Scientist: The target is cytidine deaminase from Bacteroidota.

Target sequence: MDIRKHSFEYHSYPDSAALPTADLRLLEEAREVTAQAYAPYSNFYVGAAILLANGIVVRGTNQENASFPAGICAERVALSTAASLYPGVPILTIAVSYHNPKGSNDAPISPCGICRQTLSEYEGRQQQAIRIIMGGQTGKVFVIPTIRHLLPLGFTAEDMQ

Starting minibinder sequence: NREEDIRRAERALDAVMELETALAMIKWKAREMGDRELEREAERAQRAAKRMRERIEEFLRRQ

Co-folded model of the target and the binder:
Amino acid sequence: MDIRKHSFEYHSYPDSAALPTADLRLLEEAREVTAQAYAPYSNFYVGAAILLANGIVVRGTNQENASFPAGICAERVALSTAASLYPGVPILTIAVSYHNPKGSNDAPISPCGICRQTLSEYEGRQQQAIRIIMGGQTGKVFVIPTIRHLLPLGFTAEDMQ
Amino acid sequence: NREEDIRRAERALDAVMELETALAMIKWKAREMGDRELEREAERAQRAAKRMRERIEEFLRRQ
Repeated sequence: MDIRKHSFEYHSYPDSAALPTADLRLLEEAREVTAQAYAPYSNFYVGAAILLANGIVVRGTNQENASFPAGICAERVALSTAASLYPGVPILTIAVSYHNPKGSNDAPISPCGICRQTLSEYEGRQQQAIRIIMGGQTGKVFVIPTIRHLLPLGFTAEDMQ
Repeated sequence: NREEDIRRAERALDAVMELETALAMIKWKAREMGDRELEREAERAQRAAKRMRERIEEFLRRQ
């Protein structure tokens, strides 16, 4: 028996004002777009903003459905839209935020498992890490250099070979 | 002093992260132009920027 360890580093900022300018602007886009989310069942409004290498920002919002499996998260909306509109253009950074009218808005939000797997696919397709900015409307902000930190031993196209 | 050096390092970290973003955009534009030499120069600069960022992060980590 052999014990193995996986560890990683990330940046923690006390608030969004401490972010580099481009990261702050992208997080602000994600915060703003939460107002456009469709979340009547959870009342948890999620927004995502993607910066592409051509300088374009693509936004997405969670779109809930009465049949919960038919819903799609903000990150997947933004990623799919970016890939459809700008095929082949690398994704540099994604910011994710939320608005929770029934609770706190002051902590980072992590992508769900489906979104972690989706981000992993896009990193593989483009052969370039995607930086992830995670923050609420206020409070701490986490910046993760690659989704691989959030998906150790993850499933990739290499695993199908 | 130590507090001043920490603030200097934080400002340098901000600058190098903005540089990394700009270099990624330059690399993409070089590819669109079909300029392989410019693309390779952008890639070299990205590696140098990453090394600078890691050095600044190491300084901050020790504080």

All structures and binding outcomes here are computed, not measured.

What does Trp28→Tyr do in the binder's first helix?

Colleague: The tryptophan lies against target loop residues Ala53, Asn54, Gly88, Val89 and Pro90. With tyrosine, predicted binding is about the same, so the starting design remains our baseline. Tyr28 keeps those contacts except Gly88, which suggests that the smaller ring covers enough of the patch in this design.

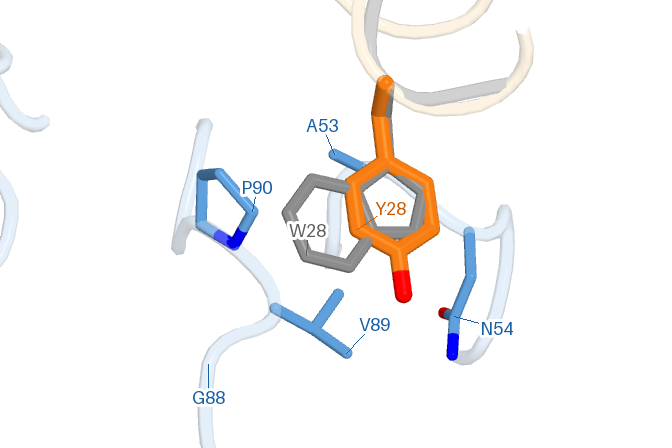
Trp28→Tyr, with the old side chain in gray, the new one in orange, and target Ala53, Asn54, Gly88, Val89 and Pro90 in blue. Each close-up shows one of several predicted models, with close polar atoms joined by dashes; a bond that most other predictions lack is treated as absent in the text.

Scientist: What about Glu18→Arg, in the same helix?

Colleague: Glu18 forms a hydrogen bond with the backbone of target Thr21. The arginine variant is inferior by the score, and it has no reliable placement on the target. Thr21 sits at the start of a helix, where exposed backbone NH groups generally favor hydrogen-bond acceptors and negative charge. A long, positive side chain is probably a poor partner for them.

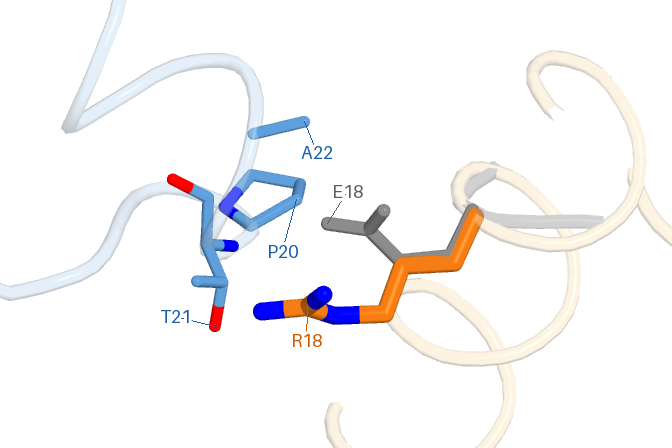
Glu18→Arg overlaid on the baseline pose, beside target Pro20, Thr21 and Ala22.

Scientist: How does Leu13→Gly fare?

Colleague: Leu13, in the binder's first helix, rests against His11 on a target strand. Removing its side chain leaves the variant roughly level with the baseline. Gly13 makes no lasting contact with the target, so the leucine's packing seems to contribute little here.

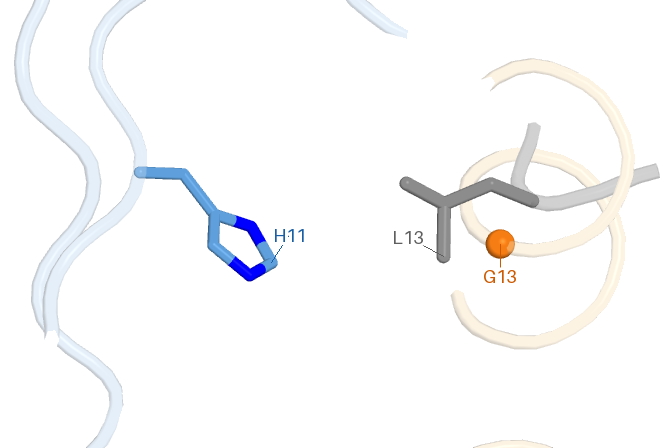
Leu13→Gly next to target His11.

Scientist: And Lys27→Ala, farther along that helix?

Colleague: The lysine only grazes target Gln128. The substitution is expected neither to help nor to hurt. Alanine has no persistent partner on the target, and the position is probably too peripheral for that loss to matter.

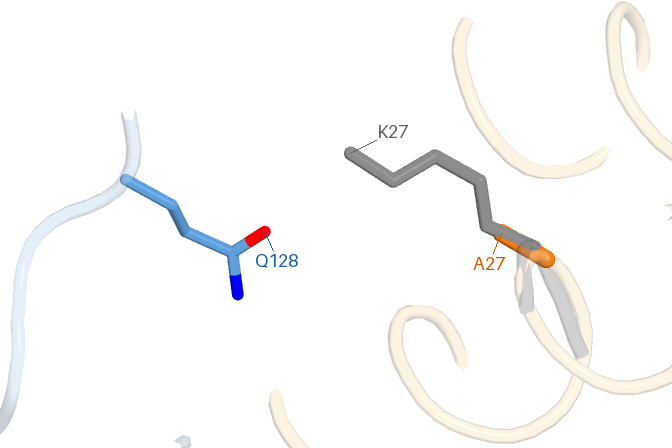
Lys27→Ala near target Gln128.

Scientist: What happens with Glu18→Phe?

Colleague: An aromatic ring replaces the carboxylate of the residue bonded to target Thr21's backbone. This variant is predicted to bind more weakly, and its position on the target becomes uncertain. Phenylalanine's side chain cannot accept a conventional hydrogen bond, which may leave that backbone without a partner.

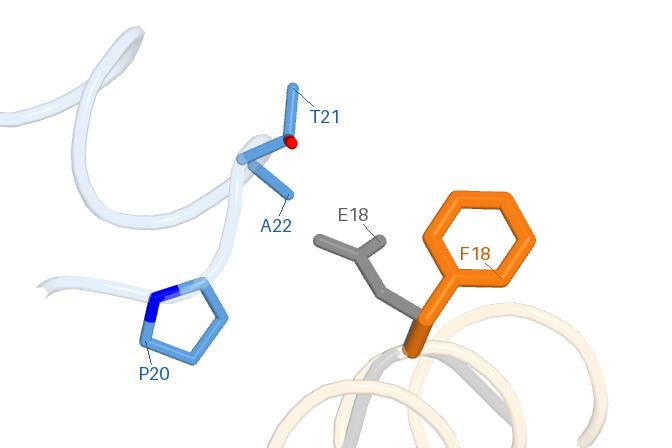
Glu18→Phe placed on the baseline pose, with target Pro20, Thr21 and Ala22.

Scientist: And Glu18→Asn?

Colleague: Here the glutamate that reaches target Thr21 gives way to a shorter, neutral amide. Predicted binding is essentially unchanged. Asn18 just brushes target Pro20, Thr21 and Ala22, without the original hydrogen bond. A small polar residue apparently fits, so losing that bond cannot be the whole explanation for arginine and phenylalanine. Their bulk may matter too.

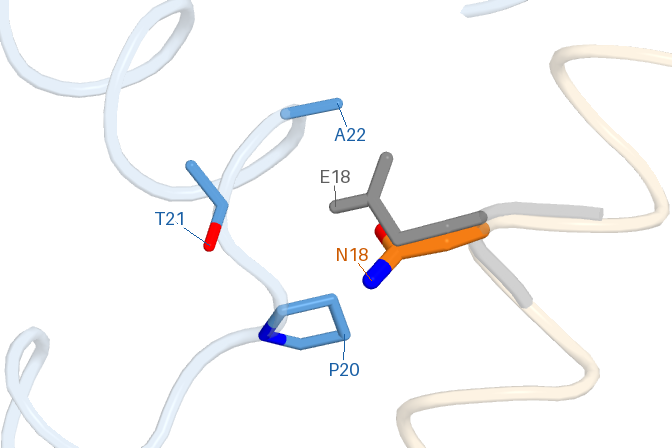
Glu18→Asn beside target Pro20, Thr21 and Ala22.

Scientist: How does Glu18→Trp compare with the baseline?

Colleague: The baseline still has glutamate bonded to the backbone of target Thr21. With tryptophan, the modelled interface deteriorates, and no dependable binding arrangement emerges. The large ring system is probably hard to accommodate against the polar end of the target helix.

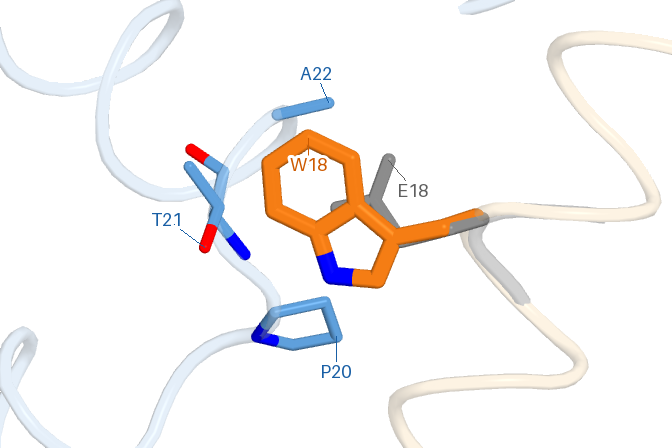
Glu18→Trp superimposed on the baseline pose, near target Pro20, Thr21 and Ala22.

Scientist: What does Met25→Ile do?

Colleague: Met25, in the binder's first helix, nestles against target Leu51, Ala53 and Leu92. Isoleucine is about equal by the score and is not carried forward. It keeps Ala53 and Leu92 but loses Leu51, while binder Glu18 gains packing against target Thr21 and binder Lys29 against target Asn54. Another aliphatic side chain seems to suit this hydrophobic patch, and the added contacts may offset its shorter reach.

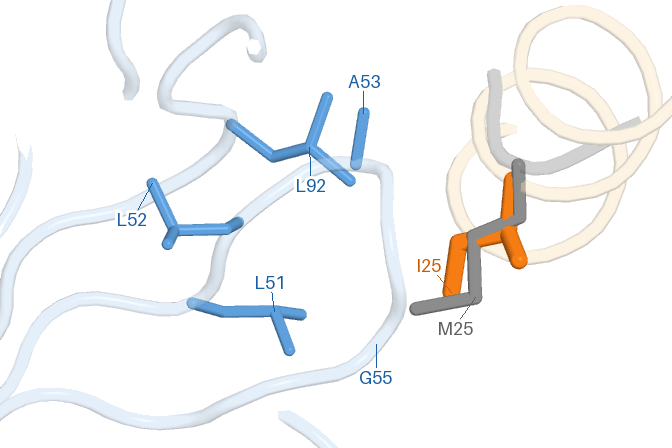
Met25→Ile among target Leu51, Leu52, Ala53, Gly55 and Leu92.

Scientist: What about Met17→Glu?

Colleague: This first-helix methionine leans on Pro20 in a target loop. The substitution makes little difference to predicted binding. Glu17 lies against target Arg131 and forms a salt bridge with it, but also comes close to the negative charge of target Asp23. The attraction and repulsion may roughly cancel.

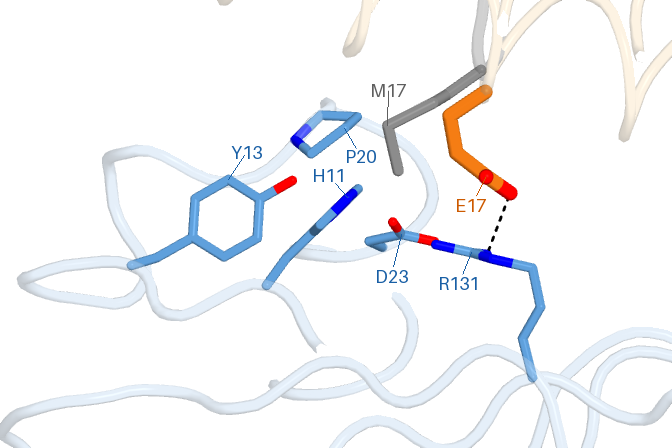
Met17→Glu with target His11, Tyr13, Pro20, Asp23 and Arg131.

Scientist: And if the substitution is Glu18→Lys?

Colleague: That reverses the charge of the residue bonded to target Thr21's backbone. It is expected to hurt, and the binder can no longer be placed with confidence. As with arginine, a long, positive side chain probably conflicts with the partial positive charge at the start of the target helix.

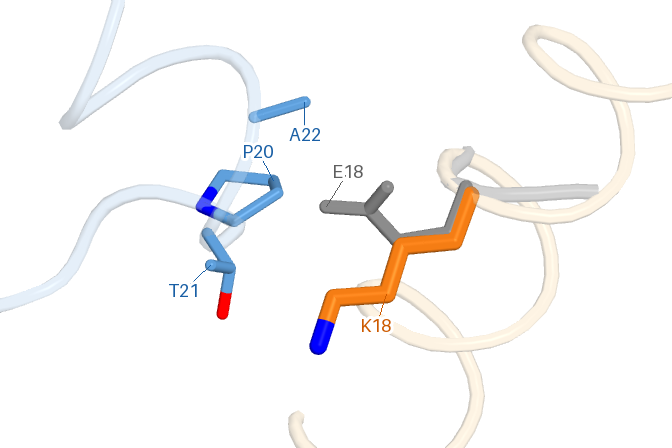
Glu18→Lys overlaid on the baseline pose, beside target Pro20, Thr21 and Ala22.

Scientist: How does Met25→Arg come out?

Colleague: Methionine occupies the patch formed by target Leu51, Ala53 and Leu92. The arginine variant is predicted to bind more weakly, with a pose too uncertain to assign contacts. Since isoleucine is tolerated, a likely cause is the cost of pressing a charged group against a hydrophobic surface.

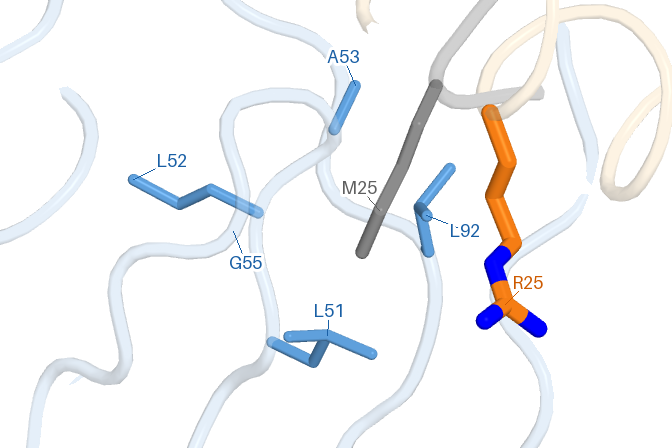
Met25→Arg with target Leu51, Leu52, Ala53, Gly55 and Leu92.

Scientist: What about its neighbor, with Ala24→Leu?

Colleague: The alanine's methyl group touches Leu92 on a target strand. Leucine is inferior by the score, and the prediction does not settle on a trustworthy pose. There may be too little room for a larger side chain, even a hydrophobic one, though a single substitution cannot establish that.

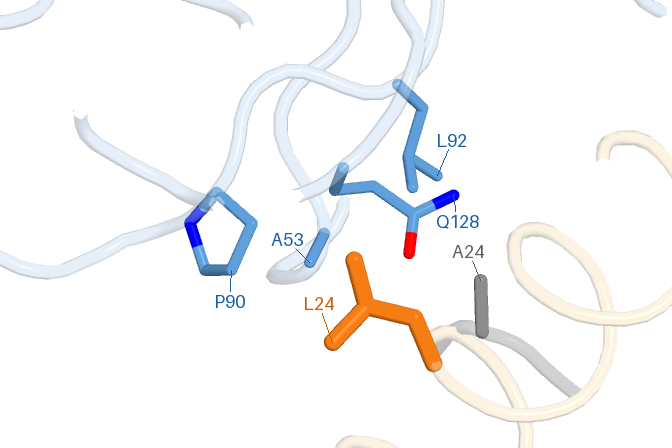
Ala24→Leu near target Ala53, Pro90, Leu92 and Gln128.

Scientist: In the binder's second helix, what does Glu57→Gln do?

Colleague: Glu57 forms a hydrogen bond with target His11. The modelled interface deteriorates with glutamine, and where the binder sits becomes unclear. Glutamine has nearly the same shape but no charge, so the carboxylate may be what makes glutamate a good partner for this histidine.

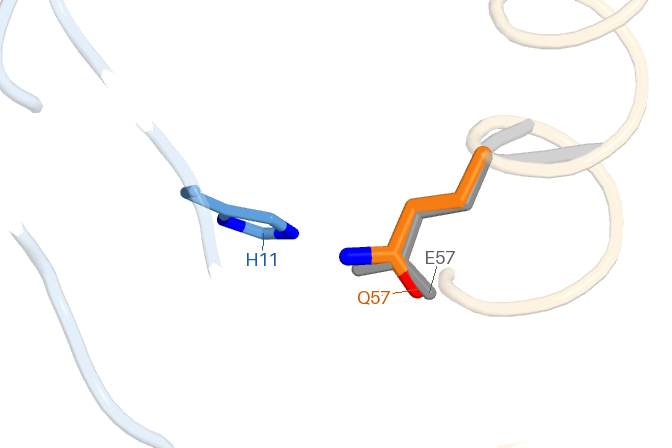
Glu57→Gln placed on the baseline pose, next to target His11.

Scientist: How does Glu18→Asp fare?

Colleague: It keeps the charge but takes a methylene out of the side chain bonded to target Thr21's backbone. The variant is predicted to bind much more tightly and becomes the new baseline. Asp18 fits against target Pro20 and Thr21 and forms hydrogen bonds with the backbone of Thr21 and Ala22. Elsewhere, binder Met25 gains contact with target Gly55.

The shorter side chain probably holds its carboxylate where it can cap the target helix, satisfying the exposed NH groups with less flexibility to give up. Asparagine has a similar size and glutamate the same charge, so the gain seems to need both properties together.

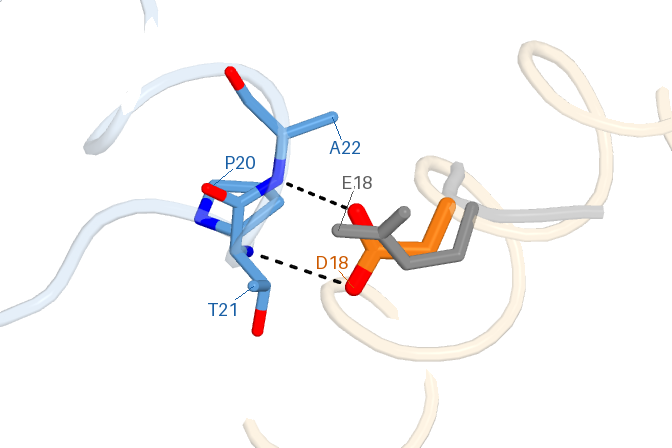
Glu18→Asp beside target Pro20, Thr21 and Ala22.

Scientist: With Asp18 in place, what does Trp28→Tyr do?

Colleague: Trp28 still covers target Ala53, Asn54, Gly88, Val89 and Pro90. This time tyrosine is far inferior by the score, so tryptophan stays. Tyr28 loses Gly88 and keeps the rest, just as it does in the starting design, so these contacts don't explain the different outcome. A substitution tolerated in one design need not be tolerated in a close relative.

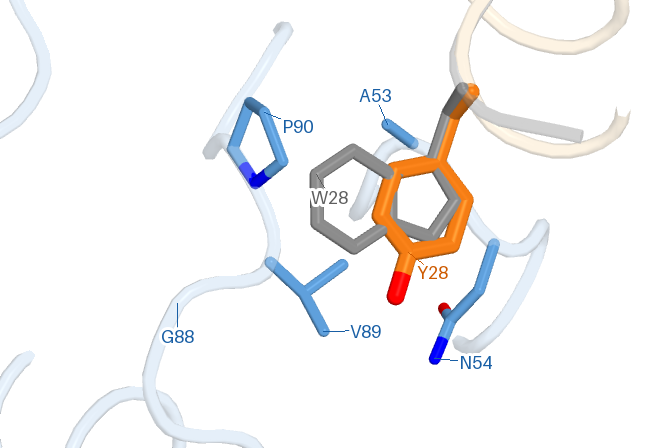
Trp28→Tyr in the Asp18 binder, with target Ala53, Asn54, Gly88, Val89 and Pro90.

Scientist: What about Asp14→Gly?

Colleague: Asp14 sits a helical turn before binder Asp18 and rests against target Pro20. The modelled interface improves greatly, and the baseline now carries both Gly14 and Asp18. Glycine makes only glancing contact with Pro20, so added packing at this position does not account for the gain. Removing the side chain may relieve crowding, or avoid holding a charge against a nonpolar ring and near Asp18, but those are conjectures.

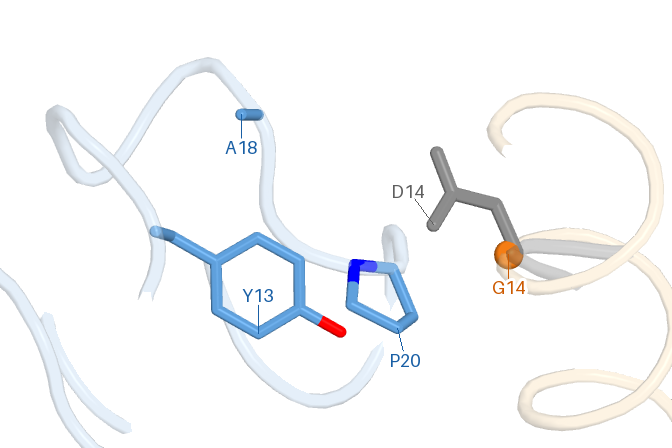
Asp14→Gly near target Tyr13, Ala18 and Pro20.

Scientist: How does Met25→Tyr compare with that baseline?

Colleague: Met25 now lies against target Leu51, Gly55 and Leu92. Tyrosine is expected to hurt a great deal. The binder adopts a different pose, in which Tyr25 meets target Thr21, Ala22 and Arg25 instead. The rigid ring and its hydroxyl probably fit poorly in a space that accepts methionine or, in the starting design, isoleucine.

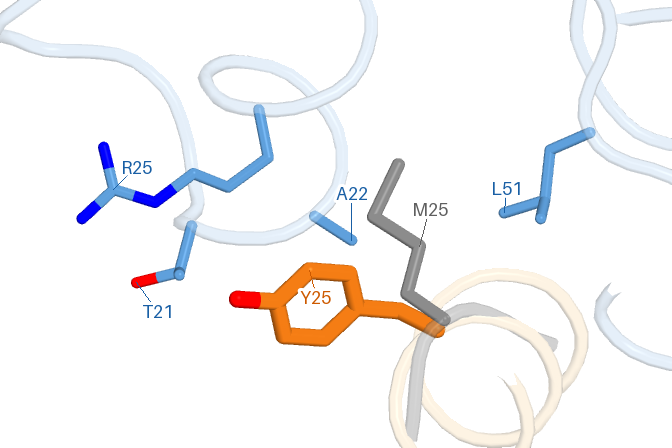
Met25→Tyr with the baseline binder overlaid on the variant's pose, showing target Thr21, Ala22, Arg25 and Leu51.

Scientist: And Glu57→Lys?

Colleague: This reverses the charge of the binder residue hydrogen-bonded to target His11. The variant is predicted to bind more weakly. Lys57 forms a salt bridge with target Glu9 in place of that bond, while binder Leu13 loses its contact with target His11 and binder Met25 its contact with target Leu92. The salt bridge apparently fails to repay those losses. Together with the glutamine result, this suggests a preference for an acidic residue here.

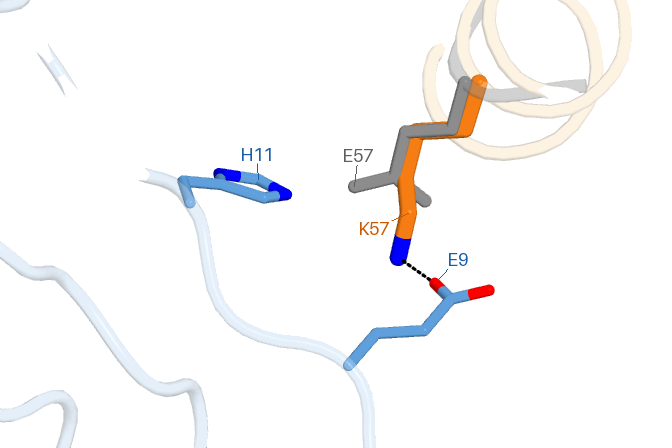
Glu57→Lys with target Glu9 and His11.

Scientist: What happens with Asp18→Phe?

Colleague: Asp18 sits against target Pro20 and Thr21 and bonds to the backbone of Thr21 and Ala22. By the score, phenylalanine is far inferior, and it yields no reliable pose. The likely reason is that a bulky, nonpolar ring cannot cap the target helix, in keeping with the earlier aromatic substitutions at this position.

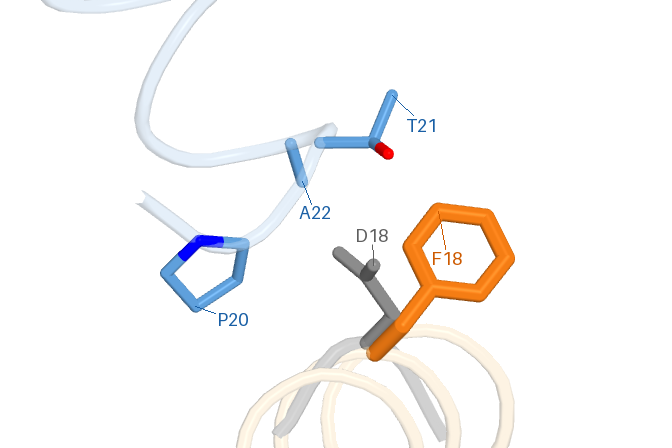
Asp18→Phe superimposed on the baseline pose, beside target Pro20, Thr21 and Ala22.

Scientist: Which design is the best overall?

Colleague: The one carrying Asp14→Gly + Glu18→Asp. It is predicted to bind much more tightly than the starting design, and its interface is modelled with confidence.

Final sequence: NREEDIRRAERALGAVMDLETALAMIKWKAREMGDRELEREAERAQRAAKRMRERIEEFLRRQ

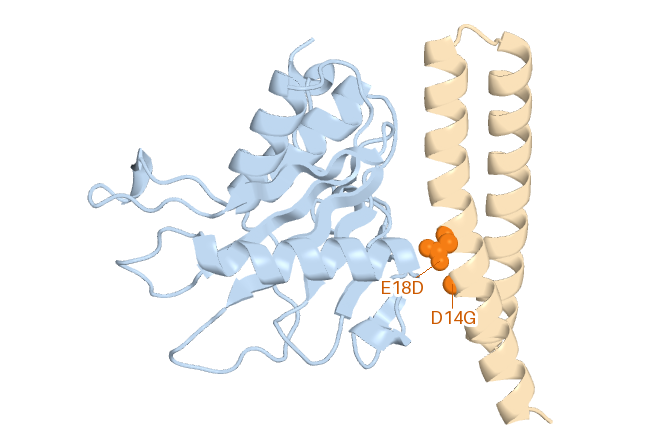
The whole final complex, with the target in pale blue, the binder in pale orange, and the substituted binder residues Gly14 and Asp18 as orange spheres.

Scientist: So what does this target want from a binder?

Colleague: The predictions most clearly favor a short, acidic side chain at binder position 18, where aspartate meets the backbone of target Thr21 and Ala22. They disfavor aromatic or long, positive residues there. With Asp18 present, they also strongly favor glycine over aspartate at binder position 14, beside target Pro20.

Farther along the binder's first helix, they favor nonpolar residues of suitable size. That means alanine rather than leucine at 24, against target Leu92, and an aliphatic chain such as methionine at 25, avoiding arginine and tyrosine. At 28, tryptophan spans the target loops around Ala53 and Pro90, and tyrosine is expected to be a poor replacement once Asp18 is present.

On the binder's second helix, they favor glutamate over glutamine or lysine at 57, facing target His11. Binder Arg61 forms a modelled salt bridge with target Glu9, though no variant tests its importance. Binder positions 13, 17 and 27 look more permissive, but each is judged from a single substitution in the starting design.